Side-chain swaps in a minibinder against DinB

The target was the damage-inducible protein DinB, from Paenibacillaceae.

Target sequence: MTEIVMDMYHFHVWANRTILKRLKEIPREVYTQELTSVFPSVSKVMPHIYITDLCWYRILSGENMSDAMEHAHGLKEQIEALELEELEVKFSELAESYKALLGQLKHLDQTIVVDNPYAGIRDTSYSEIILQTVNHATYHRGNITAMLRQMGYPSVMTEYALYWYSK

Starting binder sequence: SEAEEALYRELEVQLRQVMRRPFKKRYGGWSDEQIEELIDYYINNKDDQLALMEELEPFLYFFFPDAEAFIRLLKKR

A model of the two together, with the target as the first chain:
């Protein structure tokens, strides 16, 4: 259980790096092009993933959910304004911090109280939070793939099974 | 446009799903039917819906990121 959850997080880091590399290959006008889609442009999706990762990182660090949401969401405009290279640096820095934190966690089955001010209180394991981080980004990388195809550009494959053979 | 109307209708369905839990927390003594009626009220009352979505914006950002698309489309109507 612990090994697979950690492997899923490493997959998450690899997958985000992989899609960021692809995004640097497409024309800048495509990256920022306004679409009739779930996000107004591809340029809004990776910042959303970063901010959400940061939120879960802060919760894992012991911050209550309300404060973590406020802090991470407060960075939205700043992160959305970054160039792709700067955003890539932010992802790398967060990934290093997140990995360092994971190295300090003794038992991933251990639970903390997550108090969602809108949905309620839940005892939530470290494993569940890590898997939520991974699952959330996987969902939105699918959005990026669909948006790129809508504009006539192929994406890249970032499936977990592919990661098995890319190590 | 037709594509925008289709996206709006799709996002409306998703918003209904997302709003059930916050409403149940806020109105814990209400029946499921009363909660659905409250959701219907907001869906049909643009200004109240916009105010609610602004109030819940941090929650929606993390748990319904499509809300930004919905708000943009709602404001155009």
């Amino acid at each position: 259980m612990t090994e697979i959850v950690m492997d899923m997080y490493h997959f998450h880091v690899w997958a985000n790096r992989t899609i960021l590399k692809r995004l640097k290959e497409i024309p800048r006008e495509v990256y920022t092009q306004e679409l009739t889609s779930v996000f107004p442009s591809v340029s809004k999706v990776m910042p959303h993933i970063y901010i959400t990762d940061l939120c879960w990182y802060r919760i894992l660090s012991g911050e209550n959910m309300s404060d973590a949401m406020e802090h991470a969401h407060g960075l939205k405009e700043q992160i959305e304004a970054l160039e792709l290279e700067e955003l890539e640096v932010k992802f790398s820095e967060l990934a290093e911090s997140y990995k360092a934190l994971l190295g300090q966690l003794k038992h991933l089955d251990q639970t903390i109280v997550v108090d969602n001010p809108y949905a309620g209180i839940r005892d939530t394991s470290y494993s569940e939070i890590i898997l939520q981080t991974v699952n959330h980004a996987t969902y939105h990388r699918g959005n990026i793939t669909a948006m790129l195809r809508q504009m006539g550009y192929p994406s890249v494959m970032t499936e977990y099974a592919l990661y098995w053979y890319s190590k | 446009s037709e594509a925008e109307e289709a996206l709006y209708r799709e996002l409306e369905v998703q918003l209904r799903q997302v709003m059930r839990r916050p409403f149940k927390k806020r109105y814990g003594g209400w029946s499921d039917e009363q909660i659905e009626e409250l959701i219907d009220y907001y869906i049909n009352n643009k200004d109240d819906q916009l105010a609610l979505m602004e109030e819940l914006e941090p929650f929606l950002y993390f748990f319904f990121p499509d809300a930004e698309a919905f708000i943009r489309l709602l404001k155009k109507r």

Every structure and every effect on binding here was a computer prediction, and none was measured.

1. The first candidate was p.Arg21Ile, in the binder's first helix, where the arginine lay against the target's Ala119 and hydrogen-bonded to its backbone. In our computational screen, the swap was predicted to strengthen binding, and this design became the incumbent, the best so far and the base for further swaps. Ile21 gave up the hydrogen bond but stayed against Ala119, so a compact nonpolar side chain probably suited this loop better than a long, charged one.

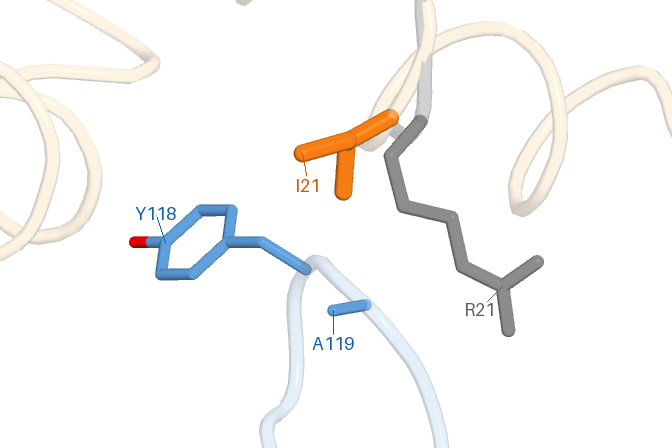
The p.Arg21Ile swap, with the old side chain in gray, the new one in orange, and the target's Tyr118 and Ala119 in blue. Each close-up shows one of several predicted models, with close polar atoms joined by dashes; the text follows the consensus of the predictions, so the two can differ.

2. Next came p.Tyr61Phe/p.Phe63Tyr, in helix 3. Tyr61 had hydrogen-bonded to the target's His48 and nestled among His48, Ile51, His73 and Lys76, while Phe63 had touched the target's Trp56. The way I saw it, the pair was a predicted loss for binding, and the incumbent stayed. Phe61 kept the packing without the hydrogen bond, Tyr63 met the target's Met65 and hydrogen-bonded to Asn116, and binder Ala69 left target Val38. This candidate alone could not show which swap was costly.

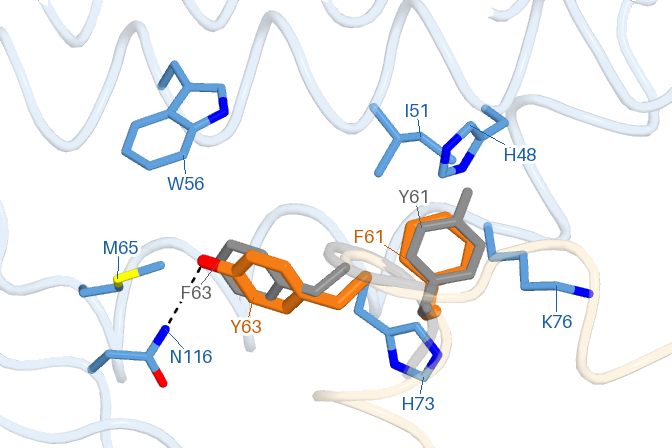
The p.Tyr61Phe/p.Phe63Tyr swaps among target residues including His48, Trp56, Met65 and Asn116.

3. The candidate p.Pro58Arg/p.Phe59His changed neighbours in helix 3 that both rested on the target's Tyr118. When it came to this pair, predicted binding got far worse, and it was dropped. Neither new side chain could be placed reliably, so I could only suspect that charged or polar groups were unwelcome where nonpolar rings had covered the tyrosine.

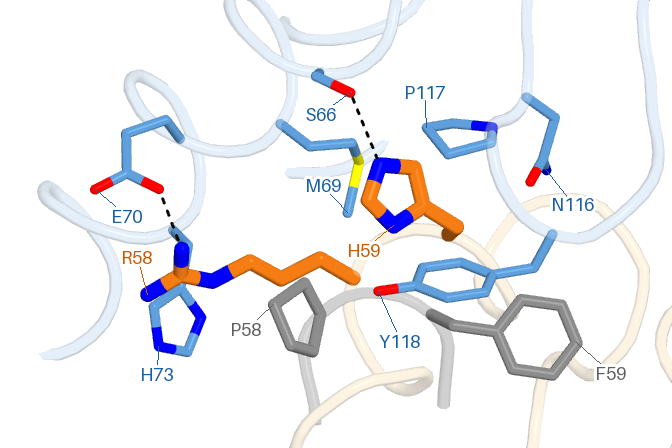
The p.Pro58Arg/p.Phe59His swaps, with target residues including Met69, His73 and Tyr118.

4. With p.Ala3Asn, the change fell early in helix 1, where the alanine had only grazed the target's Thr36. Our screen predicted essentially unchanged binding, and the incumbent stood. Asn3 found no lasting partner on the target, which suggested that this position contributed little.

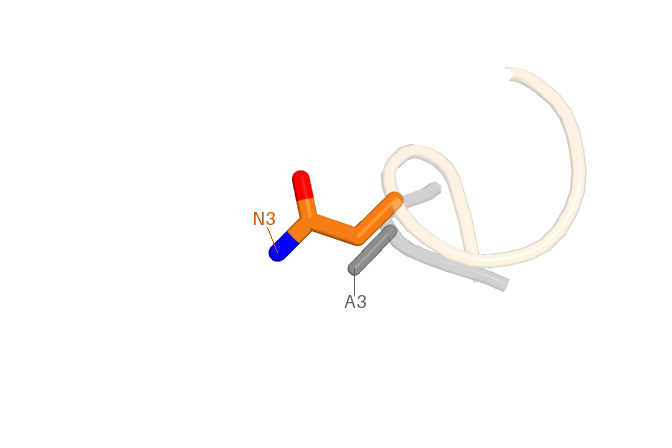
The p.Ala3Asn swap, with no target residue near enough to draw.

5. In helix 4, p.Asp66Glu/p.Ala69Thr replaced residues that both leaned on the target's Val38. As I read it, this was a large predicted gain for binding, and it became the incumbent, with Ile21 carried along. Glu66 reached the target's Phe39 as well as Val38, and Thr69 hydrogen-bonded to the Val38 backbone. Elsewhere, binder Glu68 gained a salt bridge to target Lys44, binder Phe63 met target Met65, and binder Tyr61 now bonded to target His48 through its backbone instead of its side chain. Longer reach and a new hydroxyl plausibly seated the helix better on this loop, though neither swap could take the credit alone.

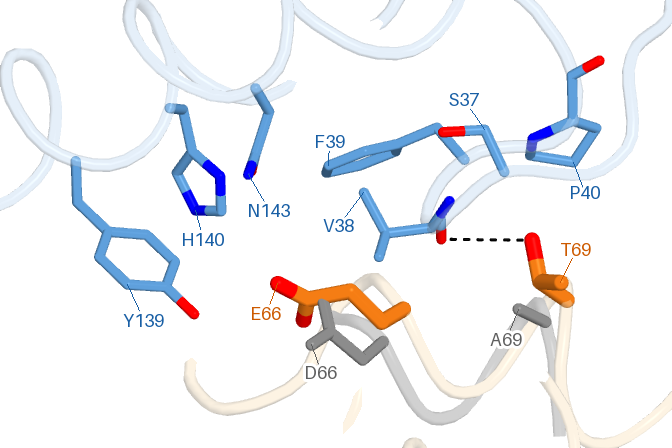
The p.Asp66Glu/p.Ala69Thr swaps, with target residues including Val38, Phe39 and His140.

6. The swap p.Phe59Tyr added a hydroxyl to a helix 3 ring that lay against the target's Tyr118. Here, modelled binding stayed about where it was, and the incumbent kept Phe59. Tyr59 made the same contact, so the shared aromatic ring was probably what counted.

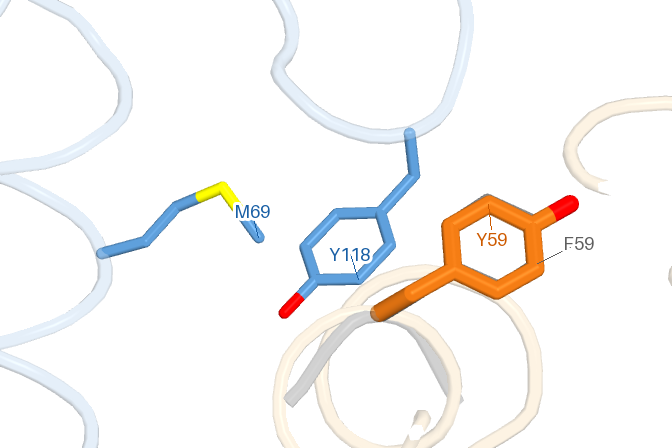
The p.Phe59Tyr swap beside the target's Met69 and Tyr118.

7. Back in helix 1, p.Ala3Ser/p.Leu11Tyr replaced residues that just brushed the target's Thr36 and Val38, respectively. In our screen, the pair was predicted to weaken binding greatly, and it was set aside. Ser3 held no stable contact, while Tyr11 hydrogen-bonded to the backbone of target Ser37. The binder's Leu7, Tyr61 and Glu68 lost, respectively, their packing on target Ser37, backbone bond to His48 and salt bridge to Lys44. Since position 3 had tolerated asparagine, I suspected that the bulky tyrosine shifted the binder, although it was not tested alone.

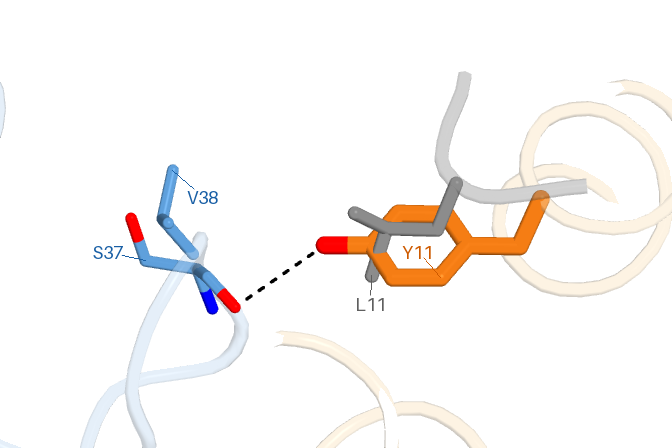
The p.Leu11Tyr swap beside the target's Ser37 and Val38.

8. Then came p.Glu68Pro, in helix 4, where the glutamate had rested on the target's Pro40 and paired with its Lys44. To my eye, this was a loss for predicted binding, and the incumbent remained. Pro68 scarcely reached Pro40, and binder Arg72 drew away from both target residues. Proline could offer neither a negative charge nor a backbone amide hydrogen, so the missing salt bridge, a disturbed helix or both may have been responsible.

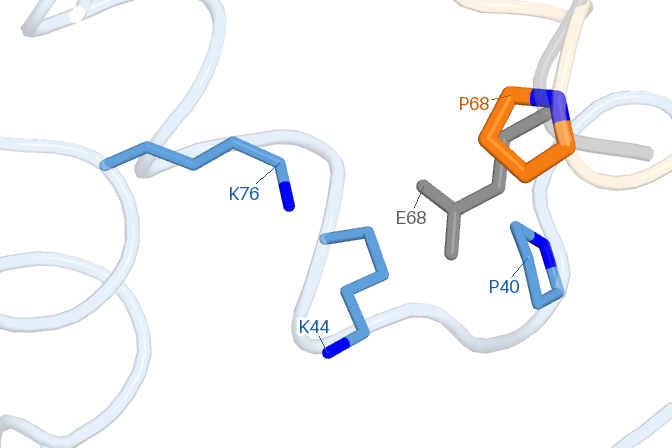
The p.Glu68Pro swap with the target's Pro40, Lys44 and Lys76.

9. The candidate p.Pro58Ile/p.Tyr61Phe returned to helix 3. In the incumbent, Pro58 lightly touched the target's Met69 and Tyr118, and Tyr61 sat among the target's His48, Ile51, His73 and Lys76. When it came to this pair, computed binding hardly moved, and neither swap was kept. Ile58 settled against target Met69 and His73, Phe61 preserved the tyrosine's contacts, and binder Glu57 traded its hydrogen bond to His73 for simple packing. Small gains and losses may have cancelled.

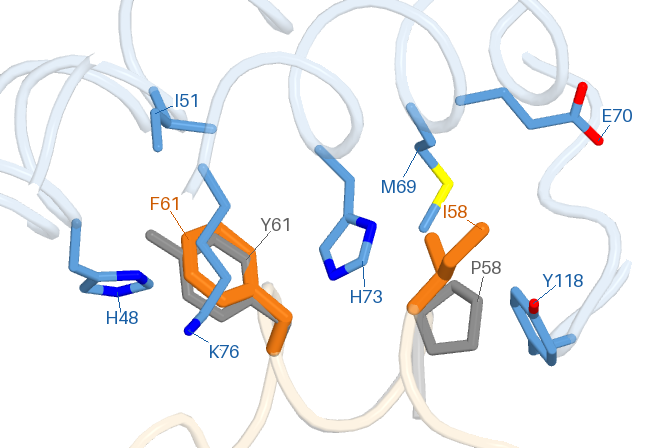
The p.Pro58Ile/p.Tyr61Phe swaps among target residues including His48, Met69, His73 and Tyr118.

10. With p.Lys25Ile/p.Thr69Tyr, helices 1 and 4 both changed. Lys25 had stretched along the target's loop from Pro117 to Gly120, and Thr69 had hydrogen-bonded to the backbone of target Val38. Our screen predicted weaker binding, so the incumbent held. Ile25 touched only Tyr118 and Ala119 of that loop. Tyr69 bonded instead to the backbone of target Leu35 and lay against Ser37, Phe39 and Pro40, while binder Glu68 left Pro40 and gained a salt bridge to target Lys76. Either reduced loop coverage or crowding by the new ring could have been the cost.

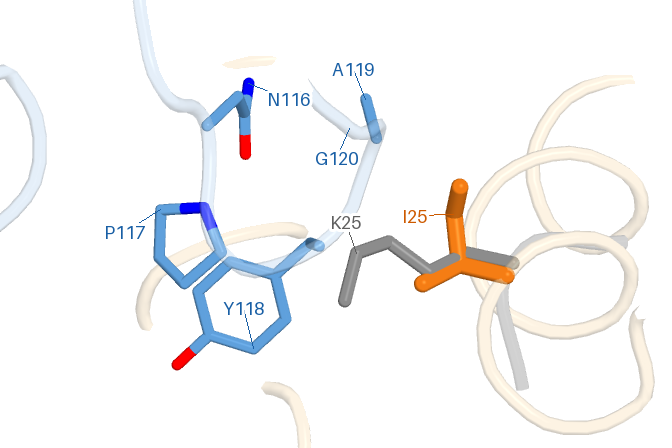
The p.Lys25Ile swap beside the target's residues Asn116 to Gly120.

11. The swap p.Glu66Asp restored the starting residue at a helix 4 position where glutamate touched the target's Val38 and Phe39. The way I saw it, this was a large predicted loss, and Glu66 stayed. Asp66 reached only Val38, and the binder also lost the Tyr61 backbone bond to target His48 and the Glu68 salt bridge to target Lys44. With the charge unchanged and Thr69 still present, this isolated the value of glutamate's extra methylene, which probably supplied the reach to seat helix 4.

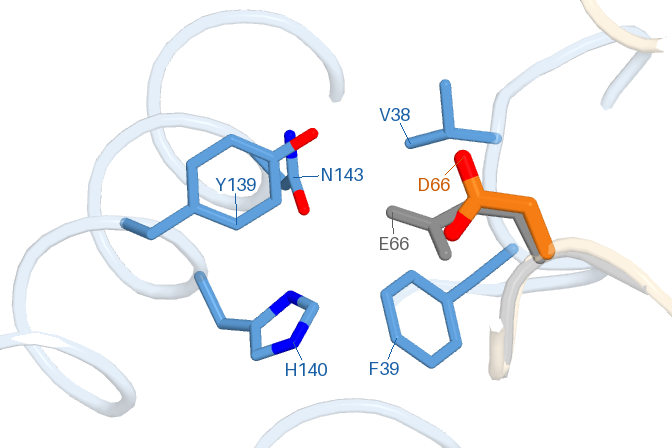
The p.Glu66Asp swap with the target's Val38, Phe39, Tyr139, His140 and Asn143.

12. In helix 3, p.Glu57Ser replaced a glutamate that hydrogen-bonded to the target's His73. For this swap, predicted binding stayed roughly level, and the incumbent was retained. Ser57 barely reached His73, but binder Phe62 picked up target Ala72, and binder Glu68 formed a salt bridge with target Lys76. Either the hydrogen bond was worth little or these contacts made up for it.

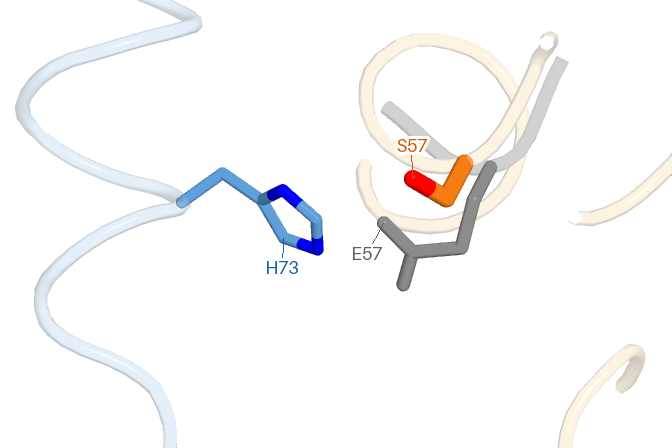
The p.Glu57Ser swap beside the target's His73.

13. Next was p.Tyr61Phe alone, removing the hydroxyl from the ring lodged among the target's His48, Ile51, His73 and Lys76. In our screen, it was predicted to leave binding about the same, and it was not adopted. Phe61 no longer packed against His48 but kept its backbone bond to that residue and its other contacts. The hydroxyl thus looked dispensable, which cast suspicion on Tyr63 in candidate 2, although that earlier incumbent had used the Tyr61 hydroxyl for a hydrogen bond.

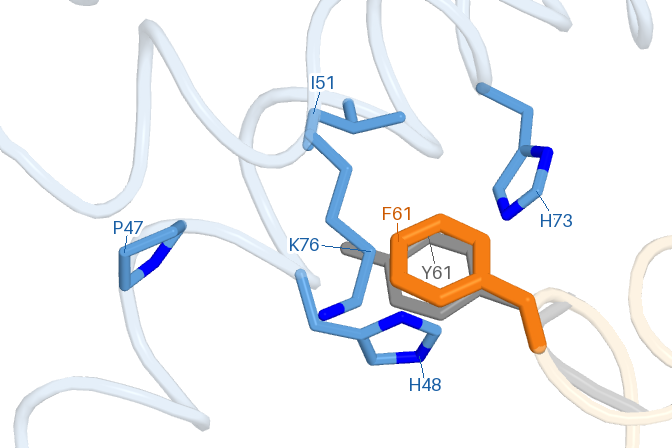
The p.Tyr61Phe swap among the target's Pro47, His48, Ile51, His73 and Lys76.

14. One position along, p.Phe62Glu replaced a ring surrounded by the target's Ile51, Thr52, Cys55, Met69 and His73. I read the prediction as a loss for binding, and Phe62 remained. Glu62 hydrogen-bonded to His73 but gave up the packing, while binder Glu57 lost its own bond to His73 and binder Tyr61 its backbone bond to target His48. A carboxylate, which is costly to strip of water, was probably a poor match for this largely nonpolar patch.

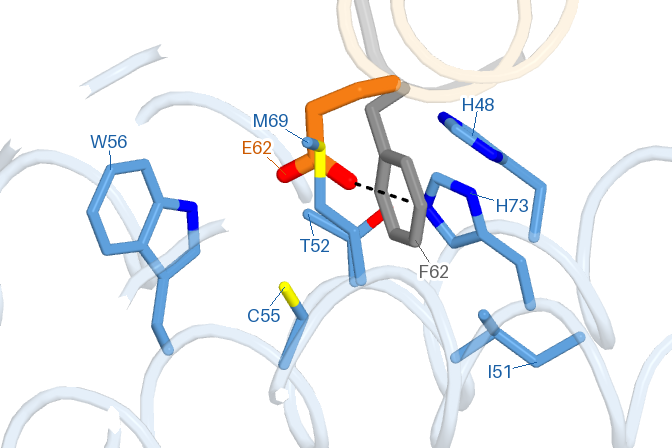
The p.Phe62Glu swap among target residues including Ile51, Thr52, Cys55, Met69 and His73.

15. The swap p.Lys25Asn shortened the helix 1 side chain that ran along the target's Pro117 to Gly120. When it came to this change, expected binding stayed near where it was, and the incumbent kept its lysine. Asn25 touched target Tyr118 and Ala119 and hydrogen-bonded to the Tyr118 backbone. The positive charge seemed unnecessary, and the new bond, which an isoleucine side chain could not make, may have offset the lost coverage.

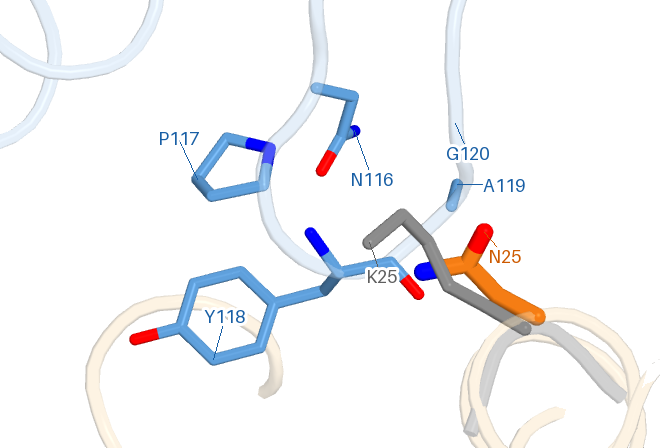
The p.Lys25Asn swap beside the target's residues Asn116 to Gly120.

16. With p.Phe63Trp, a larger ring replaced the helix 3 phenylalanine resting on the target's Met65. Our screen predicted no real change in binding, and the swap was left behind. Trp63 reached target Met69 as well as Met65, so there appeared to be room for more bulk but little reward for it.

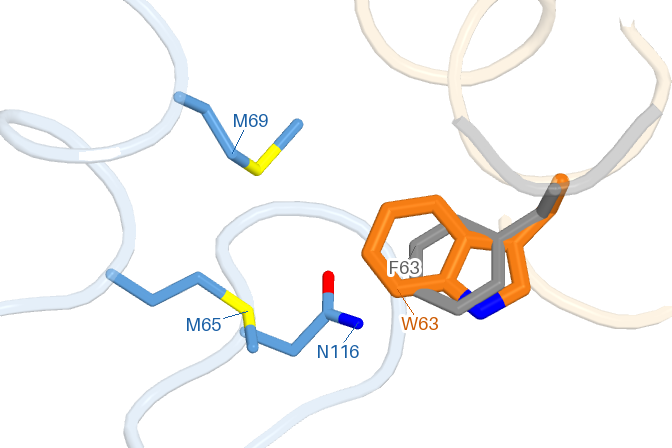
The p.Phe63Trp swap with the target's Met65, Met69 and Asn116.

17. The candidate p.Leu11Phe/p.Glu68Arg altered helices 1 and 4. Leu11 had skimmed the target's Val38, and Glu68 had touched the target's Pro40 and paired with Lys44. As I saw it, this was a predicted loss for binding, and the incumbent stood. Phe11 packed against Val38. Arg68 formed a salt bridge with target Glu80 but lay against Lys44 and near Lys76, both positive like itself. Binder Glu57 gained a salt bridge to that Lys76, while binder Arg72 lost one to target Glu34. Charge repulsion was a plausible cause, though I could not exclude the added bulk at position 11.

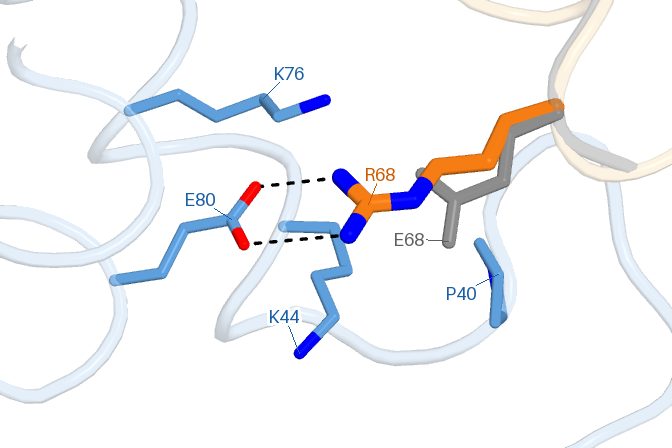
The p.Glu68Arg swap with the target's Pro40, Lys44, Lys76 and Glu80.

The best design overall was candidate 5, which carried p.Arg21Ile/p.Asp66Glu/p.Ala69Thr and was predicted to bind far better than the start, with a confidently modelled interface.

Final binder sequence: SEAEEALYRELEVQLRQVMRIPFKKRYGGWSDEQIEELIDYYINNKDDQLALMEELEPFLYFFFPEAETFIRLLKKR

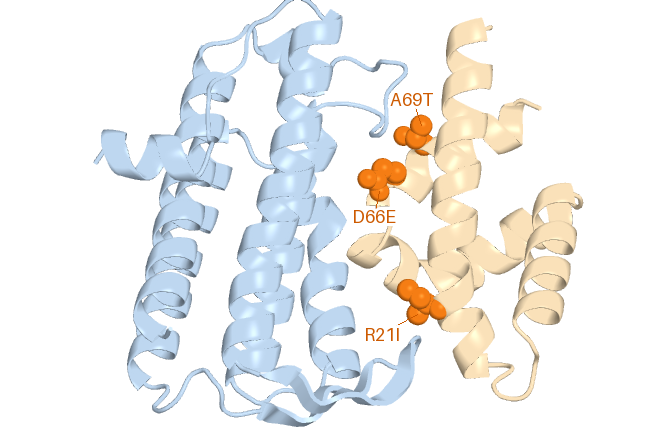
The whole final complex, with the target in pale blue, the binder in pale orange, and side chains that differ from the start as orange spheres.

So what did this target want from a binder? In helix 4, the predictions favored glutamate at 66, long enough to reach the target's Val38 and Phe39, and an acidic side chain at 68 facing the target's Lys44. Thr69 bonded to the same target loop, though its own contribution was never isolated. In helix 3, they favored aromatic rings: Phe62 against the target's nonpolar patch around Ile51 and Met69, tyrosine or phenylalanine at 59 and 61, and phenylalanine or tryptophan at 63. In helix 1, they preferred isoleucine to arginine at 21, against the target's Ala119. Binder positions 3, 25 and 57 each tolerated a small polar replacement.

The predictions argued against shortening the binder's Glu66, putting an acid at 62 or placing proline at 68. Less certainly, because these swaps came in pairs, they also discouraged arginine at 58 with histidine at 59, aromatic bulk at 11 or 69, tyrosine at 63, and a positive charge at 68 beside the target's lysines.